# A nanobody against a COPA/B TPR domain-containing protein

The target, a COPA/B TPR domain-containing protein: MVRNAKLVGQSIIAYLQKKGYPEVALHFVKDEKTRFSLALECGNIEIALEAAKALDDKNCWEKLGEVALLQGNHQIVEMCYQRTKNFDRLSFLYLITGNLEKLRKMMKIAEIRKDMSGHYQNALYLGDVAERVRILKNCGQSE

The starting nanobody: EVQLVESGGGLVQAGGSLRLSCVASGITISSNLMAWYRQPPGNERDWVATIIEGATFEADSVKGRFTVSRDNAKNTLYLQMNSLEPEDTATYYCWDYDDDIWGQGTLVTVSS

Folding the sequences together gives this model.
């Protein structure tokens, strides 16, 4: 016997995937990376989320975000954008979901970080004309 | 009644570590935009780190060395400070943006 129990389990998973039973294959998976990939294949976003949290890997969060977006699961999309620090899309998400409270917080964060383009973008989303003028003056632009 | 109380400051050697705590009373901080600021002796208050929901941000001067976190069950904000340098010497303040409340500060002194 040259294979360990982990390799035997992977053979069962591969067999079930080949036969078109990825949902059943999930029951045998112990490796978080394999669990994440299989959960995404099954469209099981809840299990994919649990695996993504355990891995805490940027690529996993990005892939999860793409699937969550296609499913319209804005809460998981929000989590993914937060973990990958995709603040432009996060602010846009708050705009289209009407979450003005969080959008104002994103504007404040951009101000604190001295991220002038992010600050202006959030002010534009919020319709804050006075703040947009203030930002442009501070960055030395006279427009 | 409503307040933020920082603790965990003290004297530490360069290269050492400290963990600061900011305990909130009379308010819930679980979803608030929370930040750490520091004021070096004779200088202005500088931003250190911010947390909102699951996202954290650190100033470039402390990135990789300081980590902000929050324990909602204890209604407490943390700042884990590693690889401390003498330039990190300051009074550290906890700030709650949502309620516009500051703590009284905790002094951190980093010696050579």
């Amino acid at each position: 016997m040259v294979r360990n129990a982990k390799l035997v389990g992977q053979s069962i998973i591969a067999y079930l995937q080949k036969k078109g039973y990825p949902e059943v294959a999930l029951h045998f998976v112990k490796d978080e990376k394999t669990r994440f990939s299989l959960a995404l294949e099954c469209g099981n976003i809840e299990i994919a989320l649990e695996a993504a949290k355990a891995l805490d890997d940027k690529n996993c969060w990005e892939k999860l975000g793409e699937v969550a977006l296609l499913q319209g699961n804005h809460q998981i999309v929000e989590m993914c954008y937060q973990r990958t620090k995709n603040f432009d899309r996060l602010s846009f998400l708050y705009l289209i979901t009407g979450n003005l409270e969080k959008l104002r917080k994103m504007m404040k964060i951009a101000e604190i970080r001295k991220d002038m383009s992010g600050h202006y973008q959030n002010a534009l989303y919020l319709g804050d004309v006075a703040e947009r003028v203030r930002i442009l003056k501070n960055c030395g632009q006279s427009e | 009644e409503v307040q933020l109380v920082e603790s965990g400051g003290g004297l530490v050697q360069a290269g050492g570590s400290l963990r600061l705590s900011c305990v909130a009373s009379g308010i819930t901080i679980s979803s608030n935009l929370m930040a750490w600021y520091r004021q070096p002796p004779g200088n202005e208050r500088d931003w250190v780190a911010t947390i909102i929901e699951g996202a954290t941000f650190e100033a470039d001067s402390v990135k990789g060395r300081f980590t902000v976190s929050r324990d909602n069950a204890k209604n407490t904000l943390y700042l884990q400070m590693n690889s401390l340098e003498p330039e990190d010497t300051a009074t550290y303040y906890c700030w709650d943006y949502d309620d516009d409340i500051w703590g009284q500060g905790t002094l951190v002194t980093v010696s050579s």

The site is mostly helical and rich in positive charge. Target residues K85, K102, K105, K108 and R113 accompany the hydrophobic F87, I109 and I112 and the polar Q82. The nanobody meets this surface with its three binding loops, CDR1 to CDR3, and framework residue W47. Numbering is sequential along each chain, not by an antibody scheme.

All structures and outcomes here are computed predictions, untested by experiment. Each mutant is built on and compared with the incumbent, the best design so far.

## CDR2 and CDR3 along the lysine-rich face

What does F57V do, given that the binder's F57 rests against target F87, I109 and R113? The mutant is predicted to bind more tightly and becomes the incumbent. V57 keeps F87 and R113 but gives up I109, while binder E58 gains a salt bridge to target K85. The smaller side chain may let the loop settle where that pair can form.

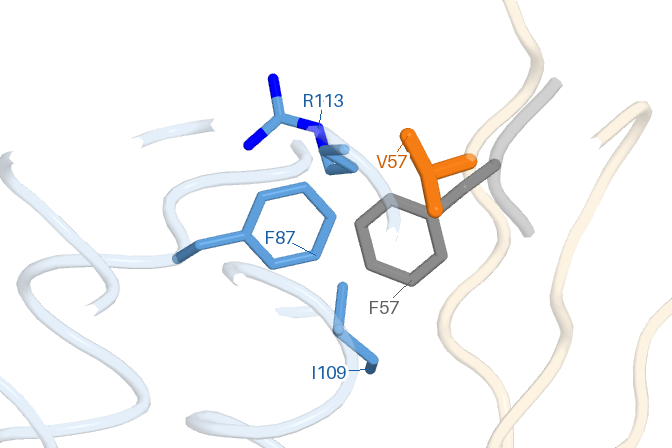
F57V beside target F87, I109 and R113, with the old side chain gray, the new one orange and target residues blue. Only one of the repeated predictions is pictured each time, with dashes for its possible hydrogen bonds; the text counts only contacts that most of the models share.

In CDR3, Y97 lies against target K105 and K108; how does Y97L fare? Predicted binding is greatly reduced, so tyrosine stays. L97 touches target I112 instead, binder W95 loses K108, and binder D98 moves away from target E101. Leucine seems to rearrange the loop's contacts rather than stand in for the ring.

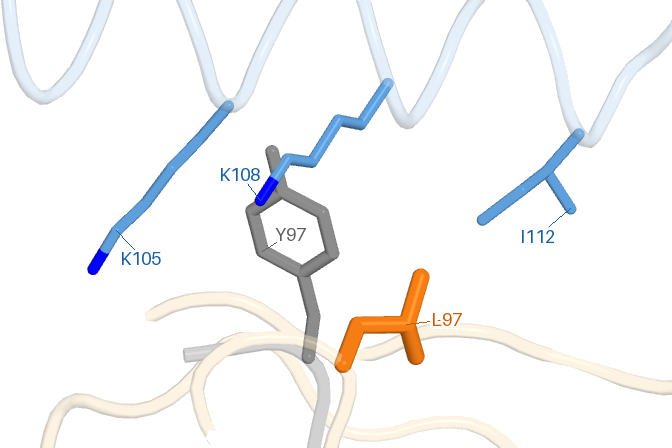
Y97L with target K105, K108 and I112.

What about I52V, which trims a CDR2 residue touching target K105 and I109? Predicted binding is essentially unchanged, and the incumbent stands. Valine reaches both partners, suggesting that isoleucine's extra carbon adds little.

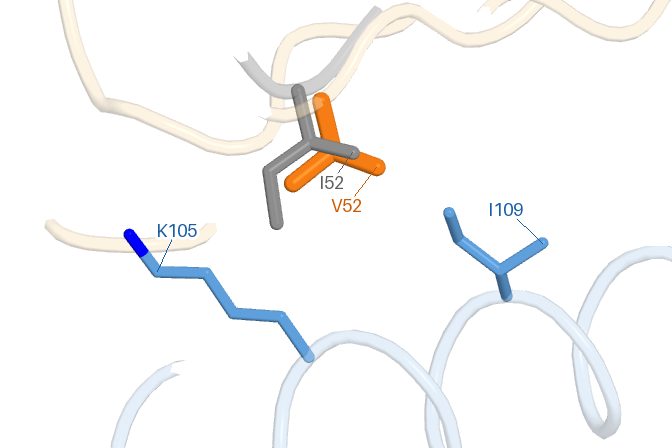
I52V with target K105 and I109.

What happens when Y97D replaces the ring lying on target K105 and K108 with an acid? This mutant is predicted to bind far more weakly and is dropped. D97 forms a salt bridge with K108 but no longer touches K105. Lysine has a long hydrocarbon stem as well as a charged tip, and in this incumbent, covering the stems may be worth more than pairing with a tip.

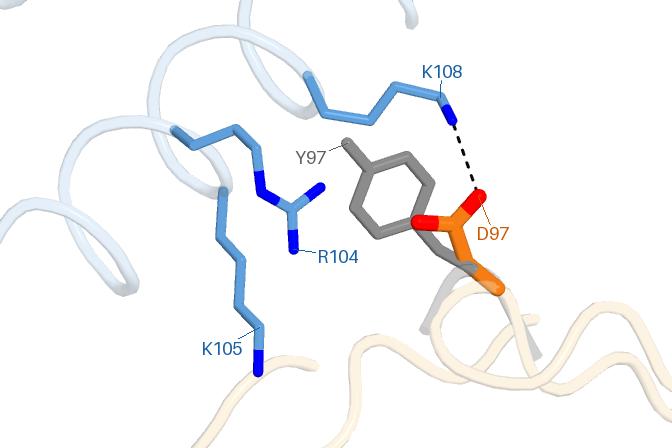
Y97D with target R104, K105 and K108.

Binder T56 only grazes target K85 and F87, so what comes of T56D? There is no real change in predicted binding, and threonine remains. D56 makes a backbone hydrogen bond and a salt bridge with K85, while binder E53 comes near the like-charged target E78. The attraction and repulsion may offset each other.

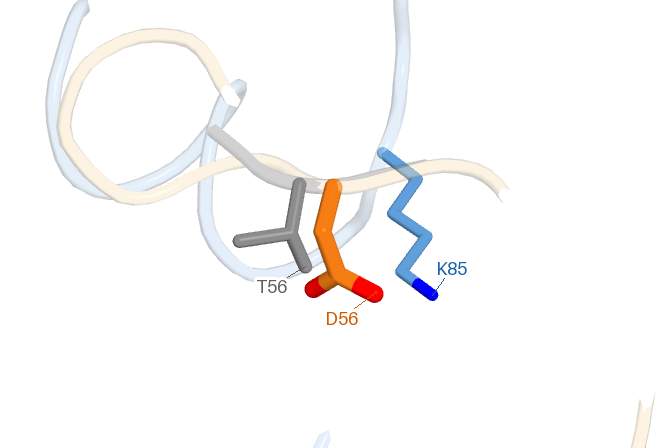
T56D with target K85.

## The surface from target I109 to Q82

Binder L33 contacts target K105, K108 and I109, and binder T50 also meets I109; what does L33I/T50S do? Predicted binding is sharply reduced, and neither swap is kept. The mutant cannot be placed reliably on the target, so there are no contacts to interpret. Moving a branch and removing a methyl group could spoil the fit around I109, but either swap might be responsible.

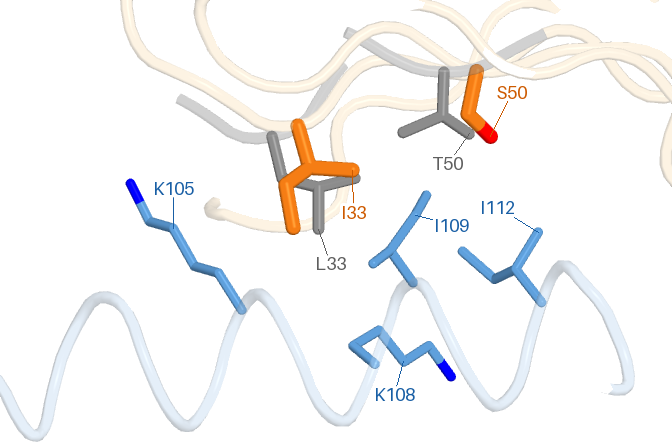
L33I/T50S with target K105, K108, I109 and I112.

How does I52L/G54L fare, where binder I52 touches target K105 and I109 and G54 merely brushes target Q82 and R83? Predicted binding is improved, and both swaps enter the incumbent. L52 keeps the same partners. L54 spreads over target M79, Q82 and R83 and makes a backbone hydrogen bond with Q82. Binder E53 also gains a hydrogen bond to Q82, though it approaches target E78. Filling the space beside the glycine is a plausible explanation, but neither swap is tested alone.

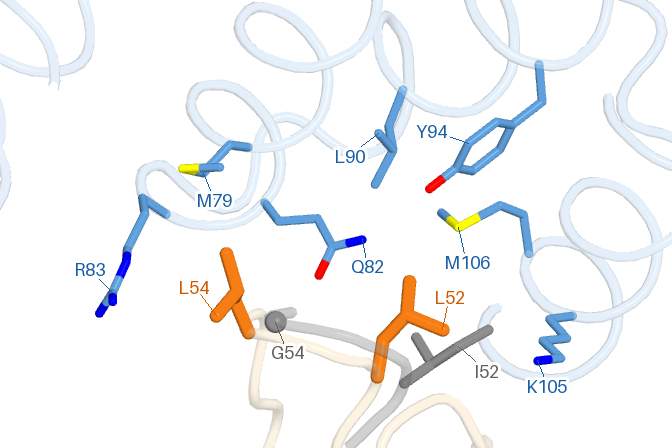
I52L/G54L with target M79, Q82, R83, L90, Y94, K105 and M106.

With binder L52 on target K105 and I109, and A55 on target Q82, what follows from L52F/A55D? The pair is predicted to bind much more weakly and is discarded. F52 adds target K102, D55 adds target F87 and a salt bridge to K85, and binder T50 reaches target I112. However, L54 loses its backbone hydrogen bond to Q82. The bulky ring may displace the loop, or the acid may be costly to bury beside F87. A longer list of contacts need not mean a better fit.

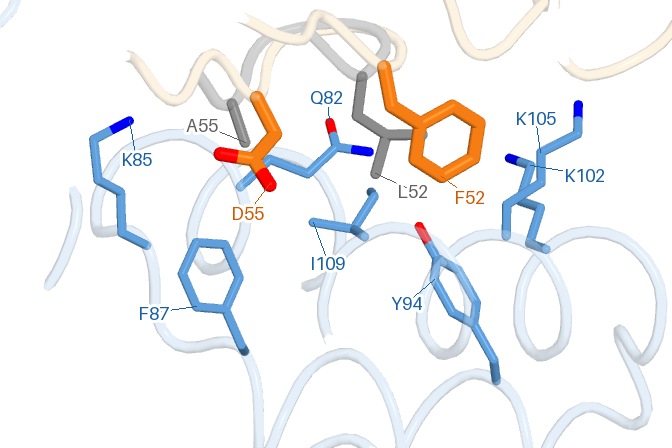
L52F/A55D with target Q82, K85, F87, Y94, K102, K105 and I109.

## Around target K102, K105 and K108

Binder E53 pairs with target K102, hydrogen-bonds to Q82 and sits near E78, while Y97 covers target K105 and K108. What is the effect of E53D/Y97D? Predicted binding is about the same, so the incumbent stays. D53 keeps the glutamate's partners and nestles against Q82, and D97 both lies against K108 and forms a salt bridge with it.

Recall that Y97D alone is very costly in the earlier incumbent. E53D may compensate, or the leucines at 52 and 54 may make the ring less necessary. The contacts do not settle which.

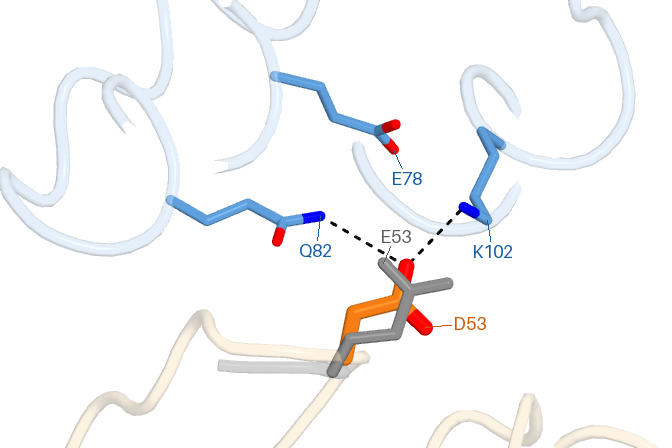
E53D with target E78, Q82 and K102.

What does L52D/D98T bring, when binder L52 leans on target K105 and I109, and D98 pairs with K105 near target E101? Predicted binding falls steeply, and the mutant is set aside. No dependable bound arrangement emerges. Placing a charge against I109 and removing the acid that pairs with K105 are both plausible costs.

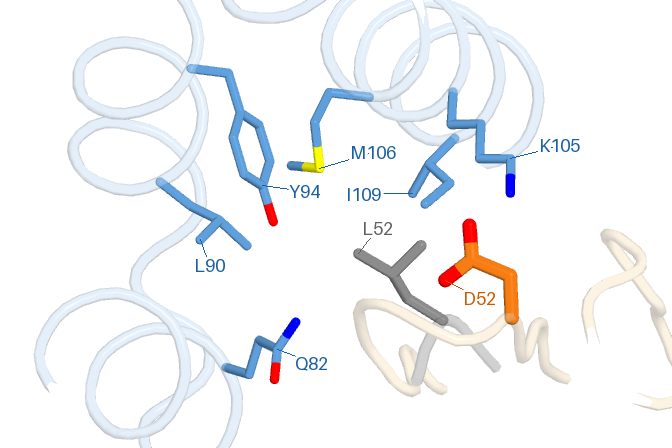
L52D with target Q82, L90, Y94, K105, M106 and I109.

How does Y97F, which removes the hydroxyl from the ring on target K105 and K108, compare? It leaves predicted binding practically unchanged and is not adopted. F97 touches both lysines, although binder L52 loses target I109. The ring, rather than its hydroxyl, appears to supply tyrosine's contribution.

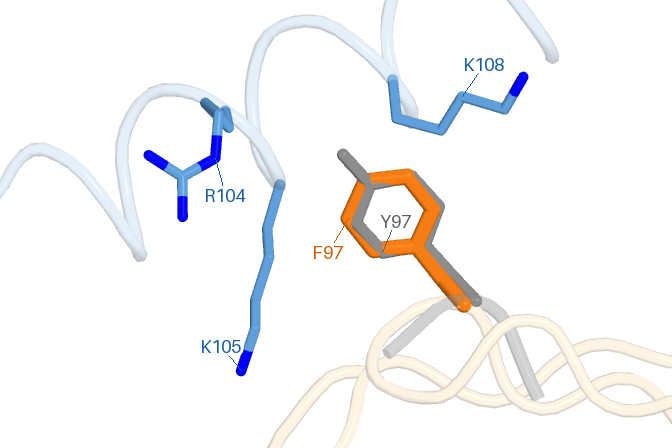
Y97F with target R104, K105 and K108.

In CDR1, S31 makes a backbone hydrogen bond with target K105; what does S31D change? The mutant is predicted to bind about as tightly as the incumbent, which keeps its serine. D31 makes the same bond and gains no salt bridge, probably because its side chain has no partner within reach.

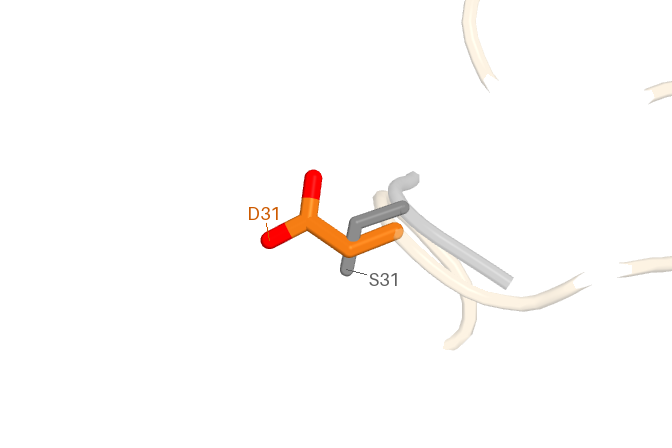
S31D, with no target residue close enough to be drawn.

What of L52P/Y97R, altering the leucine on target K105 and I109 and the tyrosine on target K105 and K108? Predicted binding is heavily reduced, and the incumbent holds. The modelled complex is too uncertain to assign contacts. Proline could distort CDR2 and arginine could repel the lysines, but their effects cannot be separated.

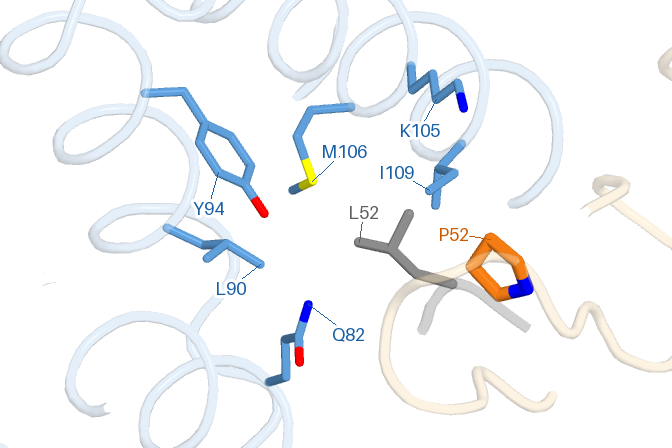
L52P with target Q82, L90, Y94, K105, M106 and I109.

Binder S31 has its backbone bond to target K105, and E53 engages target K102 and Q82 near E78. How does S31R/E53Q turn out? Predicted binding stays roughly level, and neither swap is carried forward. R31 preserves the backbone bond. Q53 hydrogen-bonds to K102, giving up the salt bridge and the Q82 bond but also shedding the repulsion from E78, which may even the balance.

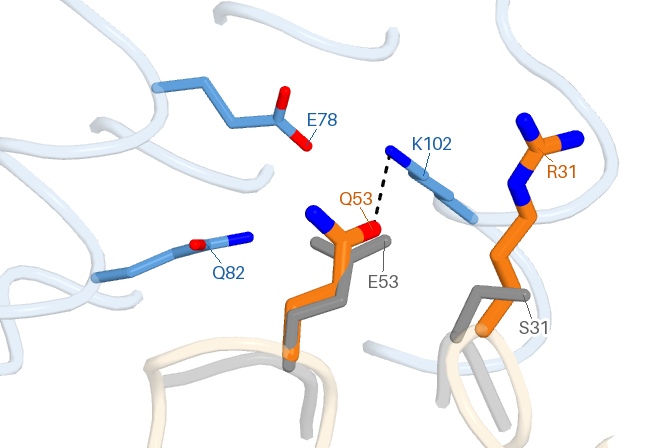
S31R/E53Q with target E78, Q82 and K102.

## The CDR2 turn beside target Q82

What happens with E53D/A55L, where binder E53 sits among target E78, Q82 and K102, and A55 touches only Q82? This mutant is predicted to bind more tightly and takes over as incumbent. D53 retains the same interactions. L55 keeps Q82 and extends to target K85, F87 and M106, while L54 gains a backbone hydrogen bond to target R83. Leucine's reach into this largely hydrophobic patch is a likely reason, though A55L is never tested alone.

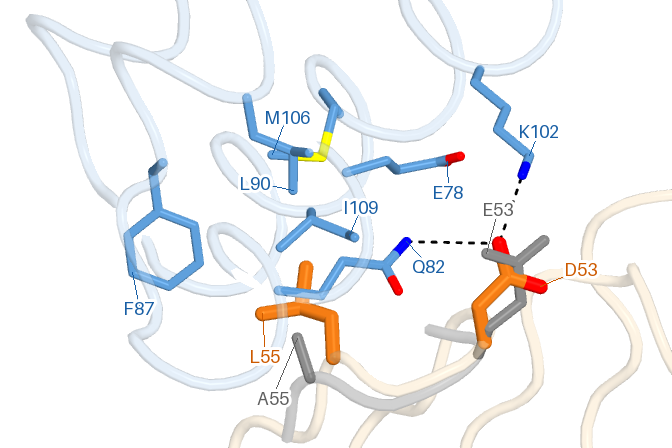
E53D/A55L with target E78, Q82, F87, L90, K102, M106 and I109.

## The whole interface

The best design overall carries I52L/E53D/G54L/A55L/F57V and is predicted to bind far more tightly than the start, with a confidently modelled interface.

Its sequence: EVQLVESGGGLVQAGGSLRLSCVASGITISSNLMAWYRQPPGNERDWVATILDLLTVEADSVKGRFTVSRDNAKNTLYLQMNSLEPEDTATYYCWDYDDDIWGQGTLVTVSS

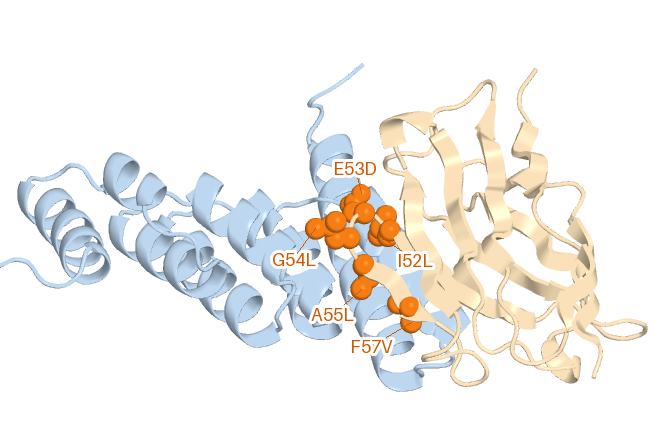
The final complex, with the target pale blue, the binder pale orange and side chains that differ from the start as orange spheres.

What does this target want from a binder? The predictions favor aliphatic side chains in CDR2: leucine at 52 against target K105 and I109, at 54 over M79, Q82 and R83, and at 55 toward F87 and M106, with the smaller valine at 57 beside F87 and R113. Binder L33, W47 and W95 cover the stretch from target K105 to R113. An aromatic ring at 97 is the most dependable choice across K105 and K108, with aspartate tolerated in only one setting.

Binder acids at 53, 58 and 98 pair with target K102, K85 and K105, respectively, yet extra acids at 31 or 56 bring no predicted gain. The predictions argue against leucine at 97, against L33I/T50S, and against the combinations that put phenylalanine, aspartate or proline at 52, although their partner swaps may bear some or all of the blame. Despite the site's positive charge, they favor well-fitted hydrophobic contact over simply adding negative charge.